Nanobody mutations against a Nitrospira Mur ligase domain

The site posed a problem of mixed chemistry: a binder had to cover a short helix, a strand and nearby loops where hydrophobic side chains lay among amides and charges of both signs. The target was a Mur ligase N-terminal catalytic domain-containing protein from Nitrospira sp., and the binder was a nanobody. All structures and binding changes came from a computational model, and none was measured.

Target sequence: MARDPLTVTQLLAALHGQVEVQEQRGDVNRPVHGIADDSRAVTGGSLFVAVKGERVDGHDFIEQAIKAGAGAVIAQAAVASGSVPFVRVADSRKALGLLGSRFYGDPSARLKKSSA

Starting nanobody: QVQLAESGGGLVQPGGSLRLSCSASGGFSSIFNMGWYRQAPGKQRELVASIIRSRNPVTNYADSVKGRFTISRDNVEKRVYLEMNNLKPEDTAVYYCNAVDKADNYWGQGTQVTVSS

Folding the sequences together gives this model.
């Protein structure tokens, strides 16, 4: 039987004991349709994860990610997020890995896809 | 399977207070997030407050209830409370307990809160 799409807060459960959640705002119990760490890869309903790289800080692109249709934002810094649900975590790079593994490695998520 | 039981709803005058309680029971390993949603007639269900089960709890409140409502949990972390103060007619709704673990998103059957003079 097909399962509903994972929500942000269901994905956050993968962080438990690994990455501390420090803040949450807005309704984080909404479906996630993709995960992106590049604002240019954001599609409607994506979870955008702001990660600081060596040359580029993903936190600088949160506004652009929201404009591109991000349905929620995860970040390491305390930032404004408008009306989009927001979660602050202790280590956004580690969070990205854990959330991506849960989201894309989940057999239940693949079972919801219809055949072409 | 987790079962959620809400209590504490009722009829109250504007400016009054209520305390909602939710108990989680059944087979589960860990509940990560618990909280309260509400649904007024003709409206979509909306978040009221949530709290992450942790040593240093992280709360989350809807803007419309900040400063008036307080979410808390007991020491066992299988029960969550919502203290509702300075209630307004627009708080009238069915209030649903919500609990989330790694696998599933659980909902209670709801408790009616009515704020009317």
């Amino acid at each position: 039987m097909a399962r509903d799409p994972l929500t942000v807060t269901q994905l956050l459960a993968a962080l438990h004991g690994q990455v501390e959640v420090q803040e949450q705002r807005g309704d984080v119990n909404r479906p996630v349709h993709g995960i992106a760490d590049d604002s240019r890869a954001v599609t409607g309903g994506s979870l955008f994860v702001a990660v600081k790289g060596e040359r580029v800080d993903g936190h600088d692109f949160i506004e652009q990610a929201i404009k591109a249709g991000a349905g929620a934002v995860i970040a390491q810094a305390a930032v404004a997020s408008g009306s989009v649900p927001f979660v602050r975590v202790a280590d956004s790079r580690k969070a990205l890995g854990l959330l991506g593994s849960r989201f894309y490695g989940d057999p239940s998520a693949r079972l919801k896809k219809s055949s072409a | 399977q987790v079962q959620l039981a809400e209590s504490g709803g009722g009829l109250v005058q504007p400016g009054g207070s209520l305390r909602l309680s939710c108990s989680a029971s059944g087979g589960f390993s860990s509940i990560f997030n618990m909280g309260w949603y509400r649904q007024a007639p003709g409206k979509q269900r909306e978040l009221v407050a949530s709290i992450i089960r942790s040593r240093n709890p992280v709360t989350n409140y809807a803007d419309s209830v900040k400063g008036r409502f307080t979410i808390s949990r007991d020491n066992v972390e299988k029960r969550v409370y919502l203290e509702m103060n300075n209630l307004k007619p627009e708080d009238t709704a069915v209030y649903y307990c919500n609990a989330v673990d790694k696998a599933d998103n659980y909902w209670g059957q709801g408790t009616q809160v009515t704020v009317s003079s």

Numbering is sequential along each chain, without an antibody scheme. Every mutation was made in the nanobody, on the running best at the time.

Trial 1. D104R reversed the charge of a CDR3 aspartate that formed a salt bridge with the target's Arg3. Against the starting design, it was predicted to leave a poorer binder and was dropped. Arg104 only grazed the target's Gln10, and a positive charge was probably unwelcome near Arg3.

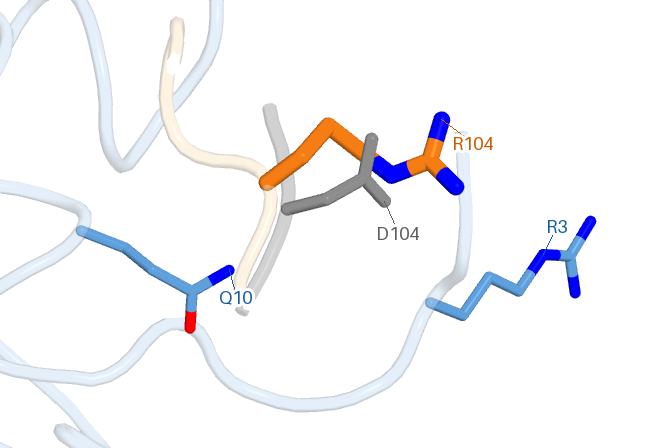
D104R beside target Arg3 and Gln10, with the old side chain gray, the new one orange and target residues blue. Dashes in these pictures mark polar contacts in a single prediction; a bond that most other predictions lack is treated as absent in the text.

Trial 2. N56R replaced a CDR2 asparagine that had no steady target contact. All told, the variant was predicted to bind more strongly, and it became the running best. Arg56 had no steady contact either, so the contacts did not explain the gain.

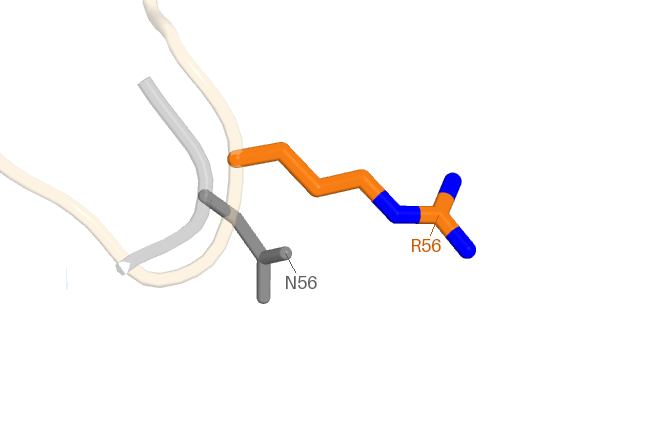
N56R, with no target residue close enough to be drawn.

Trial 3. S50V replaced a CDR2 serine that hydrogen-bonded to Gln24 on the target's strand. Relative to the running best, it made a far poorer binder in the model and was discarded. No reliable pose emerged. Valine's branched, nonpolar side chain may have crowded this polar spot.

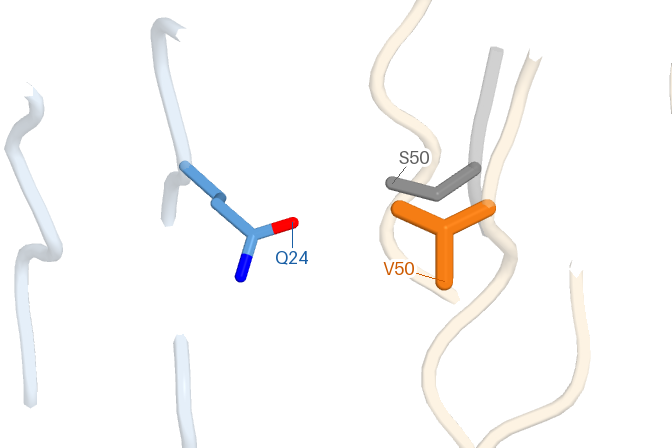
S50V beside target Gln24.

Trial 4. S50Q put a longer polar side chain in place of the same serine, the partner of target Gln24. It severely impaired predicted binding and was not kept. Again the model found no convincing pose. Glutamine can form hydrogen bonds, so its size was the likelier problem.

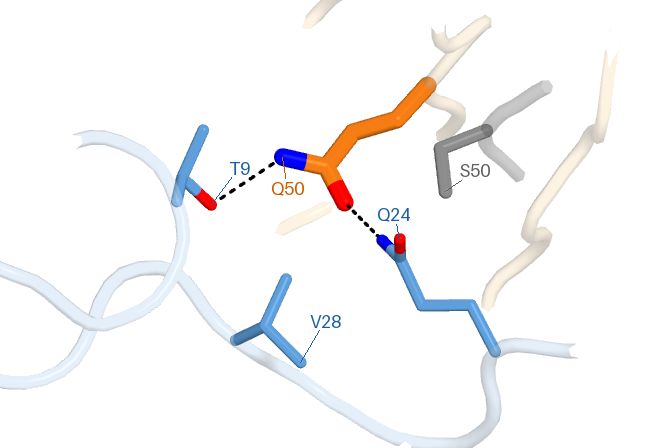
S50Q near target Thr9, Gln24 and Val28.

Trial 5. S54E lengthened a CDR2 residue that only brushed the target's Glu20 and Val21. It was predicted to make a tighter binder and was carried forward alongside N56R. Glu54 packed against both residues and hydrogen-bonded to the Val21 backbone. That added reach apparently outweighed the like charge of Glu20 nearby.

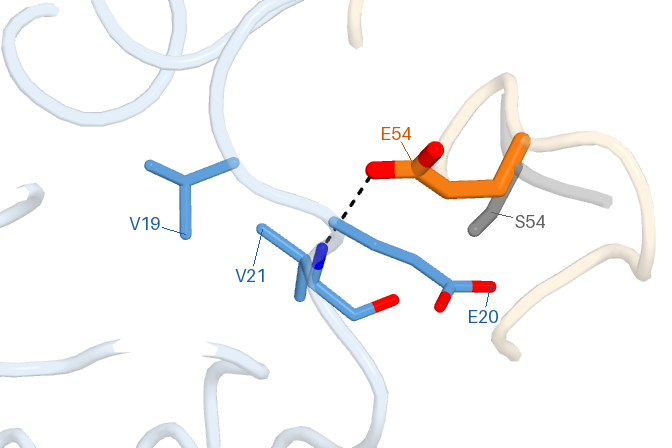
S54E near target Val19, Glu20 and Val21.

Trial 6. N105Q extended a CDR3 amide that hydrogen-bonded to the target's Asn29. Against the running best, predicted binding was essentially unchanged, so Asn105 stayed. Gln105 kept the bond and rested against target Gln10. The nanobody's Tyr37 gained a bond to Asn29 but lost packing on target Asp27, while its Val58 and Asn98 lost hydrogen bonds. Gains and losses seemed to cancel.

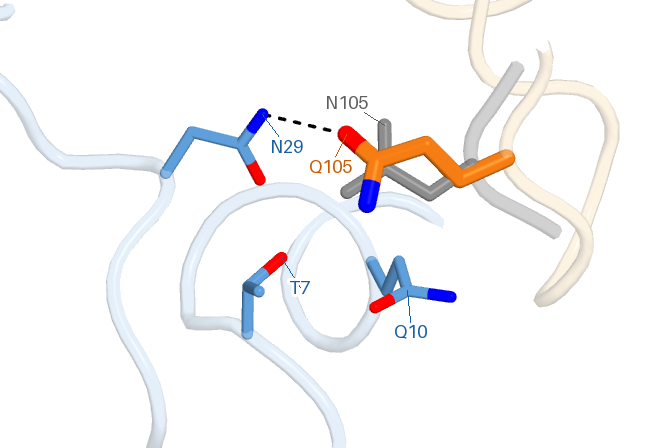
N105Q near target Thr7, Gln10 and Asn29.

Trial 7. F32D replaced the CDR1 ring that lay against the target's Leu12, Ala13 and His16. The variant was predicted to bind far more weakly and was rejected. Asp32 still touched Ala13 and hydrogen-bonded to His16, but it lost Leu12, and the nanobody's Glu54, Val58 and Val100 also lost contacts. A carboxylate was probably a costly substitute on this largely hydrophobic patch.

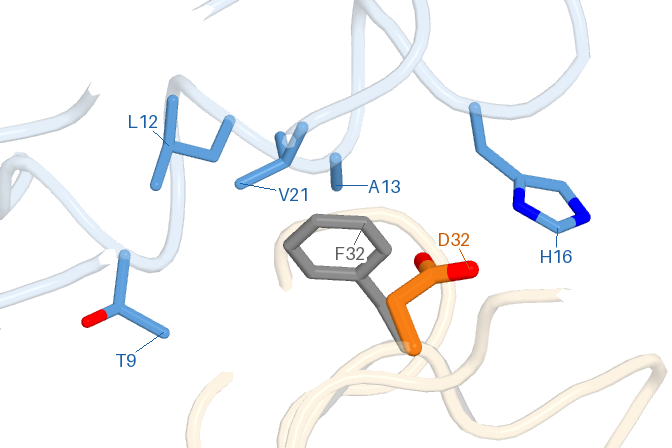
F32D near target Thr9, Leu12, Ala13, His16 and Val21.

Trial 8. V100K changed a CDR3 valine that sat against Thr9 and Gln10 of the target's helix. Relative to the running best, it gave a much poorer predicted binder and was set aside. The complex had no dependable pose. A long, charged side chain plausibly did not fit where a compact one had.

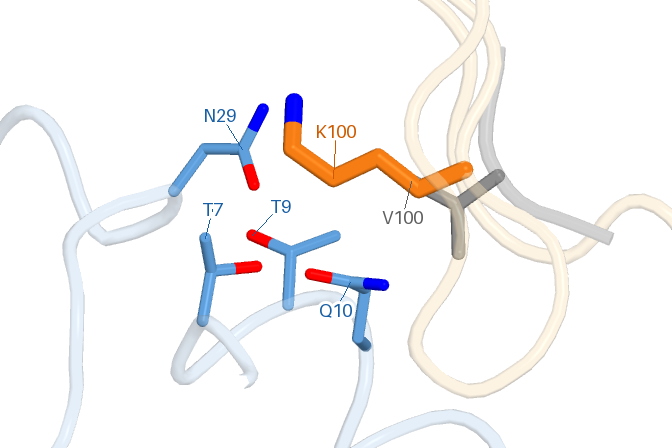
V100K laid onto the earlier design's pose, near target Thr7, Thr9, Gln10 and Asn29.

Trial 9. S50Q was tried again, now with Glu54 present, on the serine that still bonded to target Gln24. It sharply impaired predicted binding, and Ser50 stayed. This time Gln50 made the Gln24 bond itself, but the nanobody's Val58 lost its backbone bond to Gln24 and its Asn98 lost its bond to target Asn29. The extra length may have pushed neighbouring contacts apart.

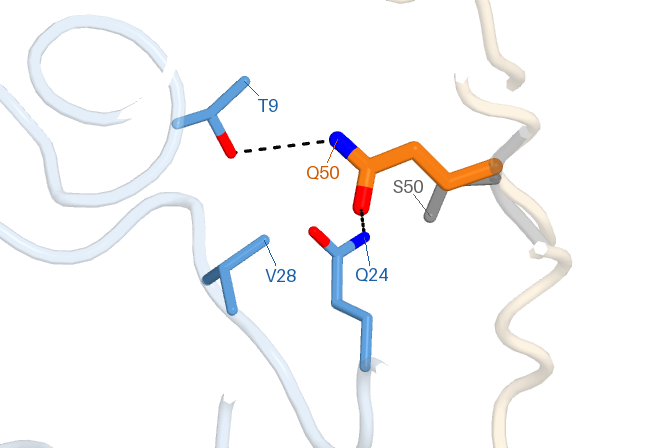
S50Q near target Thr9, Gln24 and Val28.

Trial 10. I51F enlarged a CDR2 residue that made only glancing contact with the target's Gln24. It was expected to make a looser binder and was not retained. Phe51 touched the target no more than isoleucine had, and the nanobody's Glu54 lost its packing on target Val21. The ring perhaps disturbed the loop while adding nothing to the interface.

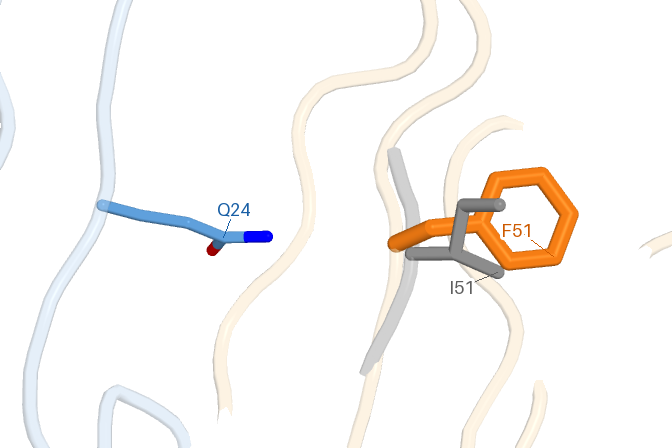
I51F beside target Gln24.

Trial 11. N33D turned a CDR1 amide resting on the target's Thr9 into an acid. Against the running best, it was predicted to leave a far poorer binder and was discarded. No trustworthy pose was found. The two side chains are nearly the same size, which pointed to the new charge or the loss of a hydrogen-bond donor.

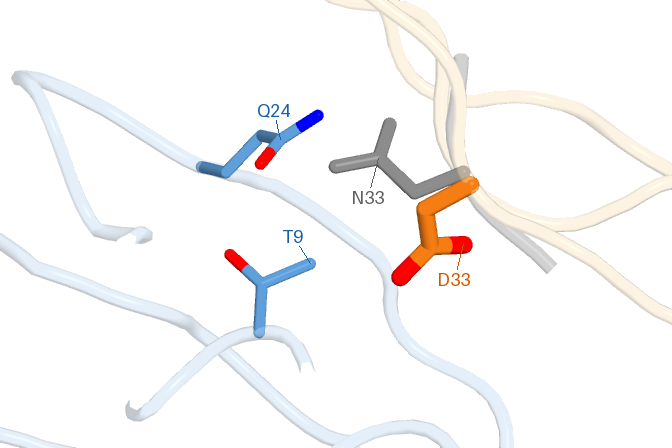
N33D laid onto the earlier design's pose, near target Thr9 and Gln24.

Trial 12. N105Y put a ring in place of the asparagine bonded to target Asn29. All told, the variant bound much more weakly in the model and was dropped. Tyr105 kept that bond and packed on target Gln10 and Asn29, but the nanobody's Asn98 lost its Asn29 bond and its Tyr37 let go of target Asp27 entirely. Glutamine had spared the Tyr37 bond to Asp27, so the greater bulk probably exceeded what this corner could absorb.

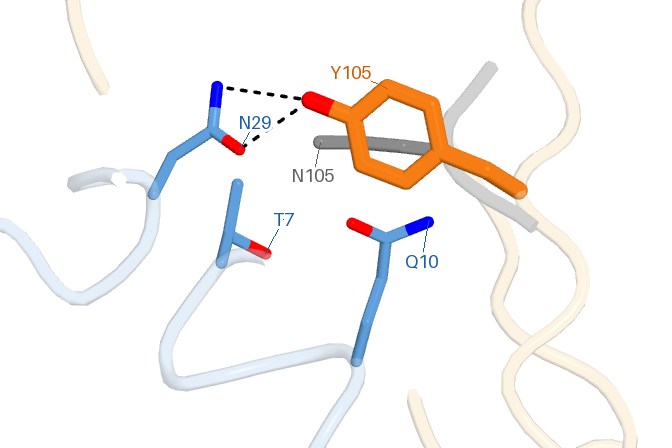
N105Y near target Thr7, Gln10 and Asn29.

Trial 13. F32S shrank the ring covering target Leu12, Ala13 and His16 to a small polar group. It made a poorer predicted binder than the running best and was not kept. Ser32 touched only His16, and new contacts elsewhere, including a bond from the nanobody's Asn33 to the target's Thr9 backbone, did not compensate. The loss was milder than with aspartate, suggesting that removing the ring hurt and adding a charge hurt further.

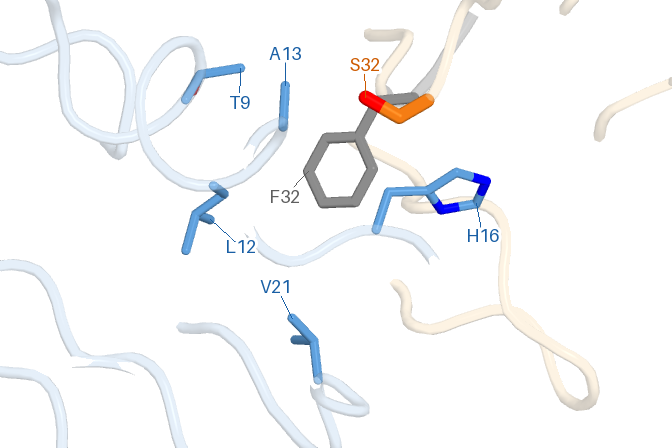
F32S near target Thr9, Leu12, Ala13, His16 and Val21.

Trial 14. I52F enlarged a CDR2 residue that packed against the target's Val21 and Gln24. It improved predicted binding and joined N56R and S54E in the running best. Phe52 spanned target Leu12 and Val21, while the nanobody's Phe32 moved from Leu12 and His16 onto Thr9 and Gln10. The two rings probably covered the hydrophobic surface better together. Ser50 lost its bond to target Gln24, so that bond appeared dispensable.

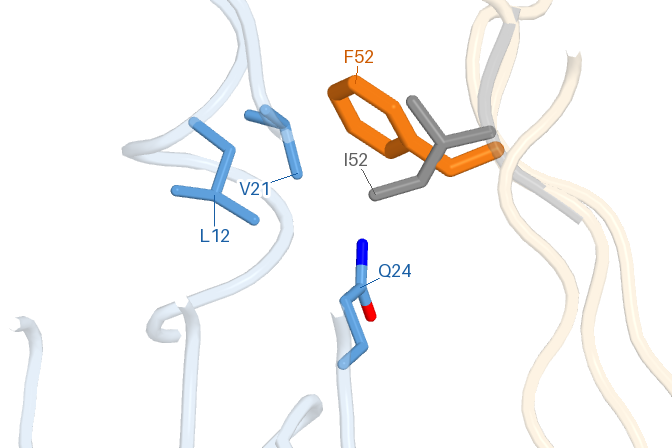
I52F near target Leu12, Val21 and Gln24.

Trial 15. V100I added a carbon to the valine on target Thr9 and Gln10. It was predicted to make a looser binder, and Val100 stayed. Ile100 kept both contacts and reached target Asn29, but the nanobody's Phe32 left Thr9 and Gln10 and returned to His16. As with lysine, the position seemed short of room.

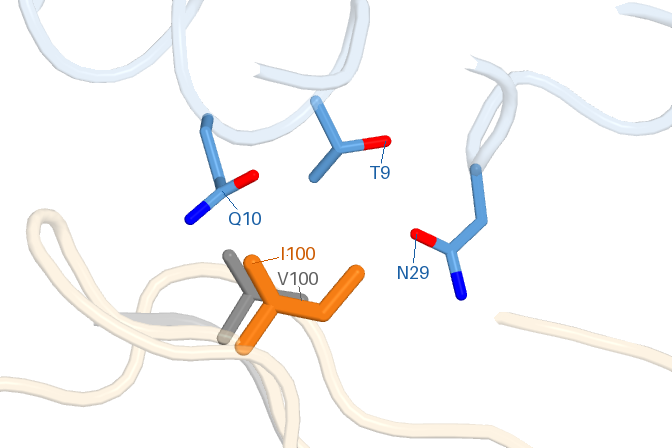
V100I near target Thr9, Gln10 and Asn29.

Trial 16. A103F enlarged a CDR3 alanine whose backbone hydrogen-bonded to the target's Gln10. Against the running best, predicted binding was about the same, and the mutation was not adopted. Phe103 kept the bond and added no contact, presumably because this position worked through its main chain.

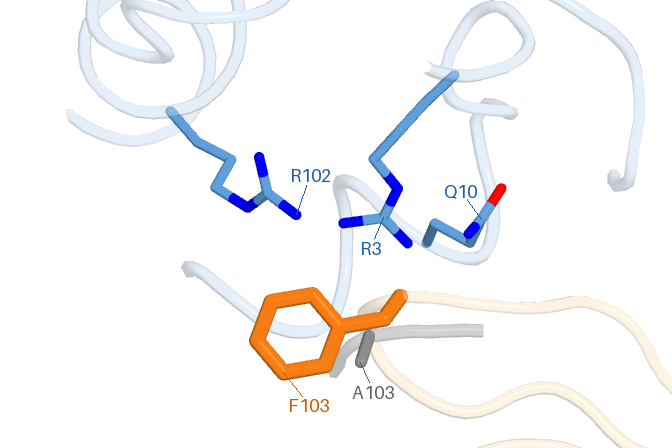
A103F near target Arg3, Gln10 and Arg102.

Trial 17. D104N neutralized an aspartate that by then only grazed the target's Gln10. All told, the variant was predicted to bind no differently, so Asp104 stayed. Asn104 made the same faint contact. With the early Arg3 salt bridge already gone, the negative charge apparently contributed little.

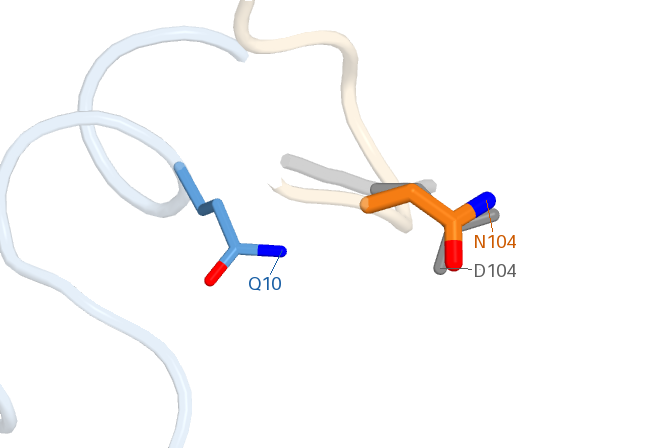
D104N beside target Gln10.

The best design overall came from trial 14 and carried I52F, S54E and N56R. It was predicted to bind far better than the start, and the model was confident in its interface.

Final nanobody: QVQLAESGGGLVQPGGSLRLSCSASGGFSSIFNMGWYRQAPGKQRELVASIFRERRPVTNYADSVKGRFTISRDNVEKRVYLEMNNLKPEDTAVYYCNAVDKADNYWGQGTQVTVSS

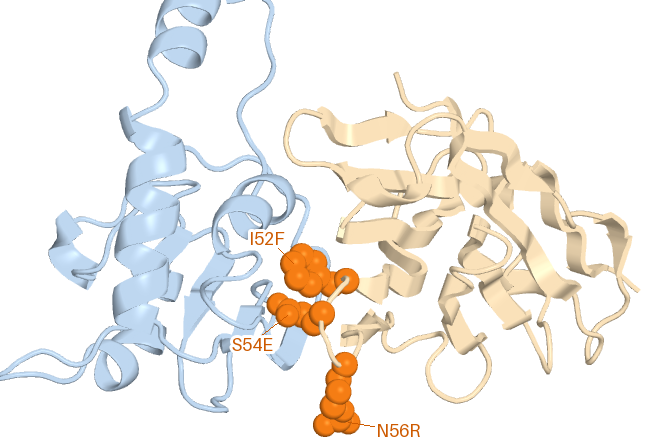
The final complex, with the target pale blue, the binder pale orange and the side chains that differ from the start as orange spheres.

The predictions favored aromatic rings at nanobody positions 32 and 52, covering the target's helix and Val21. They favored glutamate at 54, reaching the Val21 backbone, and arginine at 56, for reasons the contacts left open. Nearby positions preferred compact, uncharged residues: serine at 50, asparagine at 33, valine at 100 and an amide at 105 facing target Asn29. The nanobody's Tyr37, Leu47, Val58 and Asn60 held the target's strand and Asp27 loop, but were never varied. Position 103 tolerated a ring, and 104 a neutral amide. The predictions argued against added bulk at 50, 51 and 100, a ring at 105, an acid at 32 or 33, a small polar residue at 32, and arginine at 104.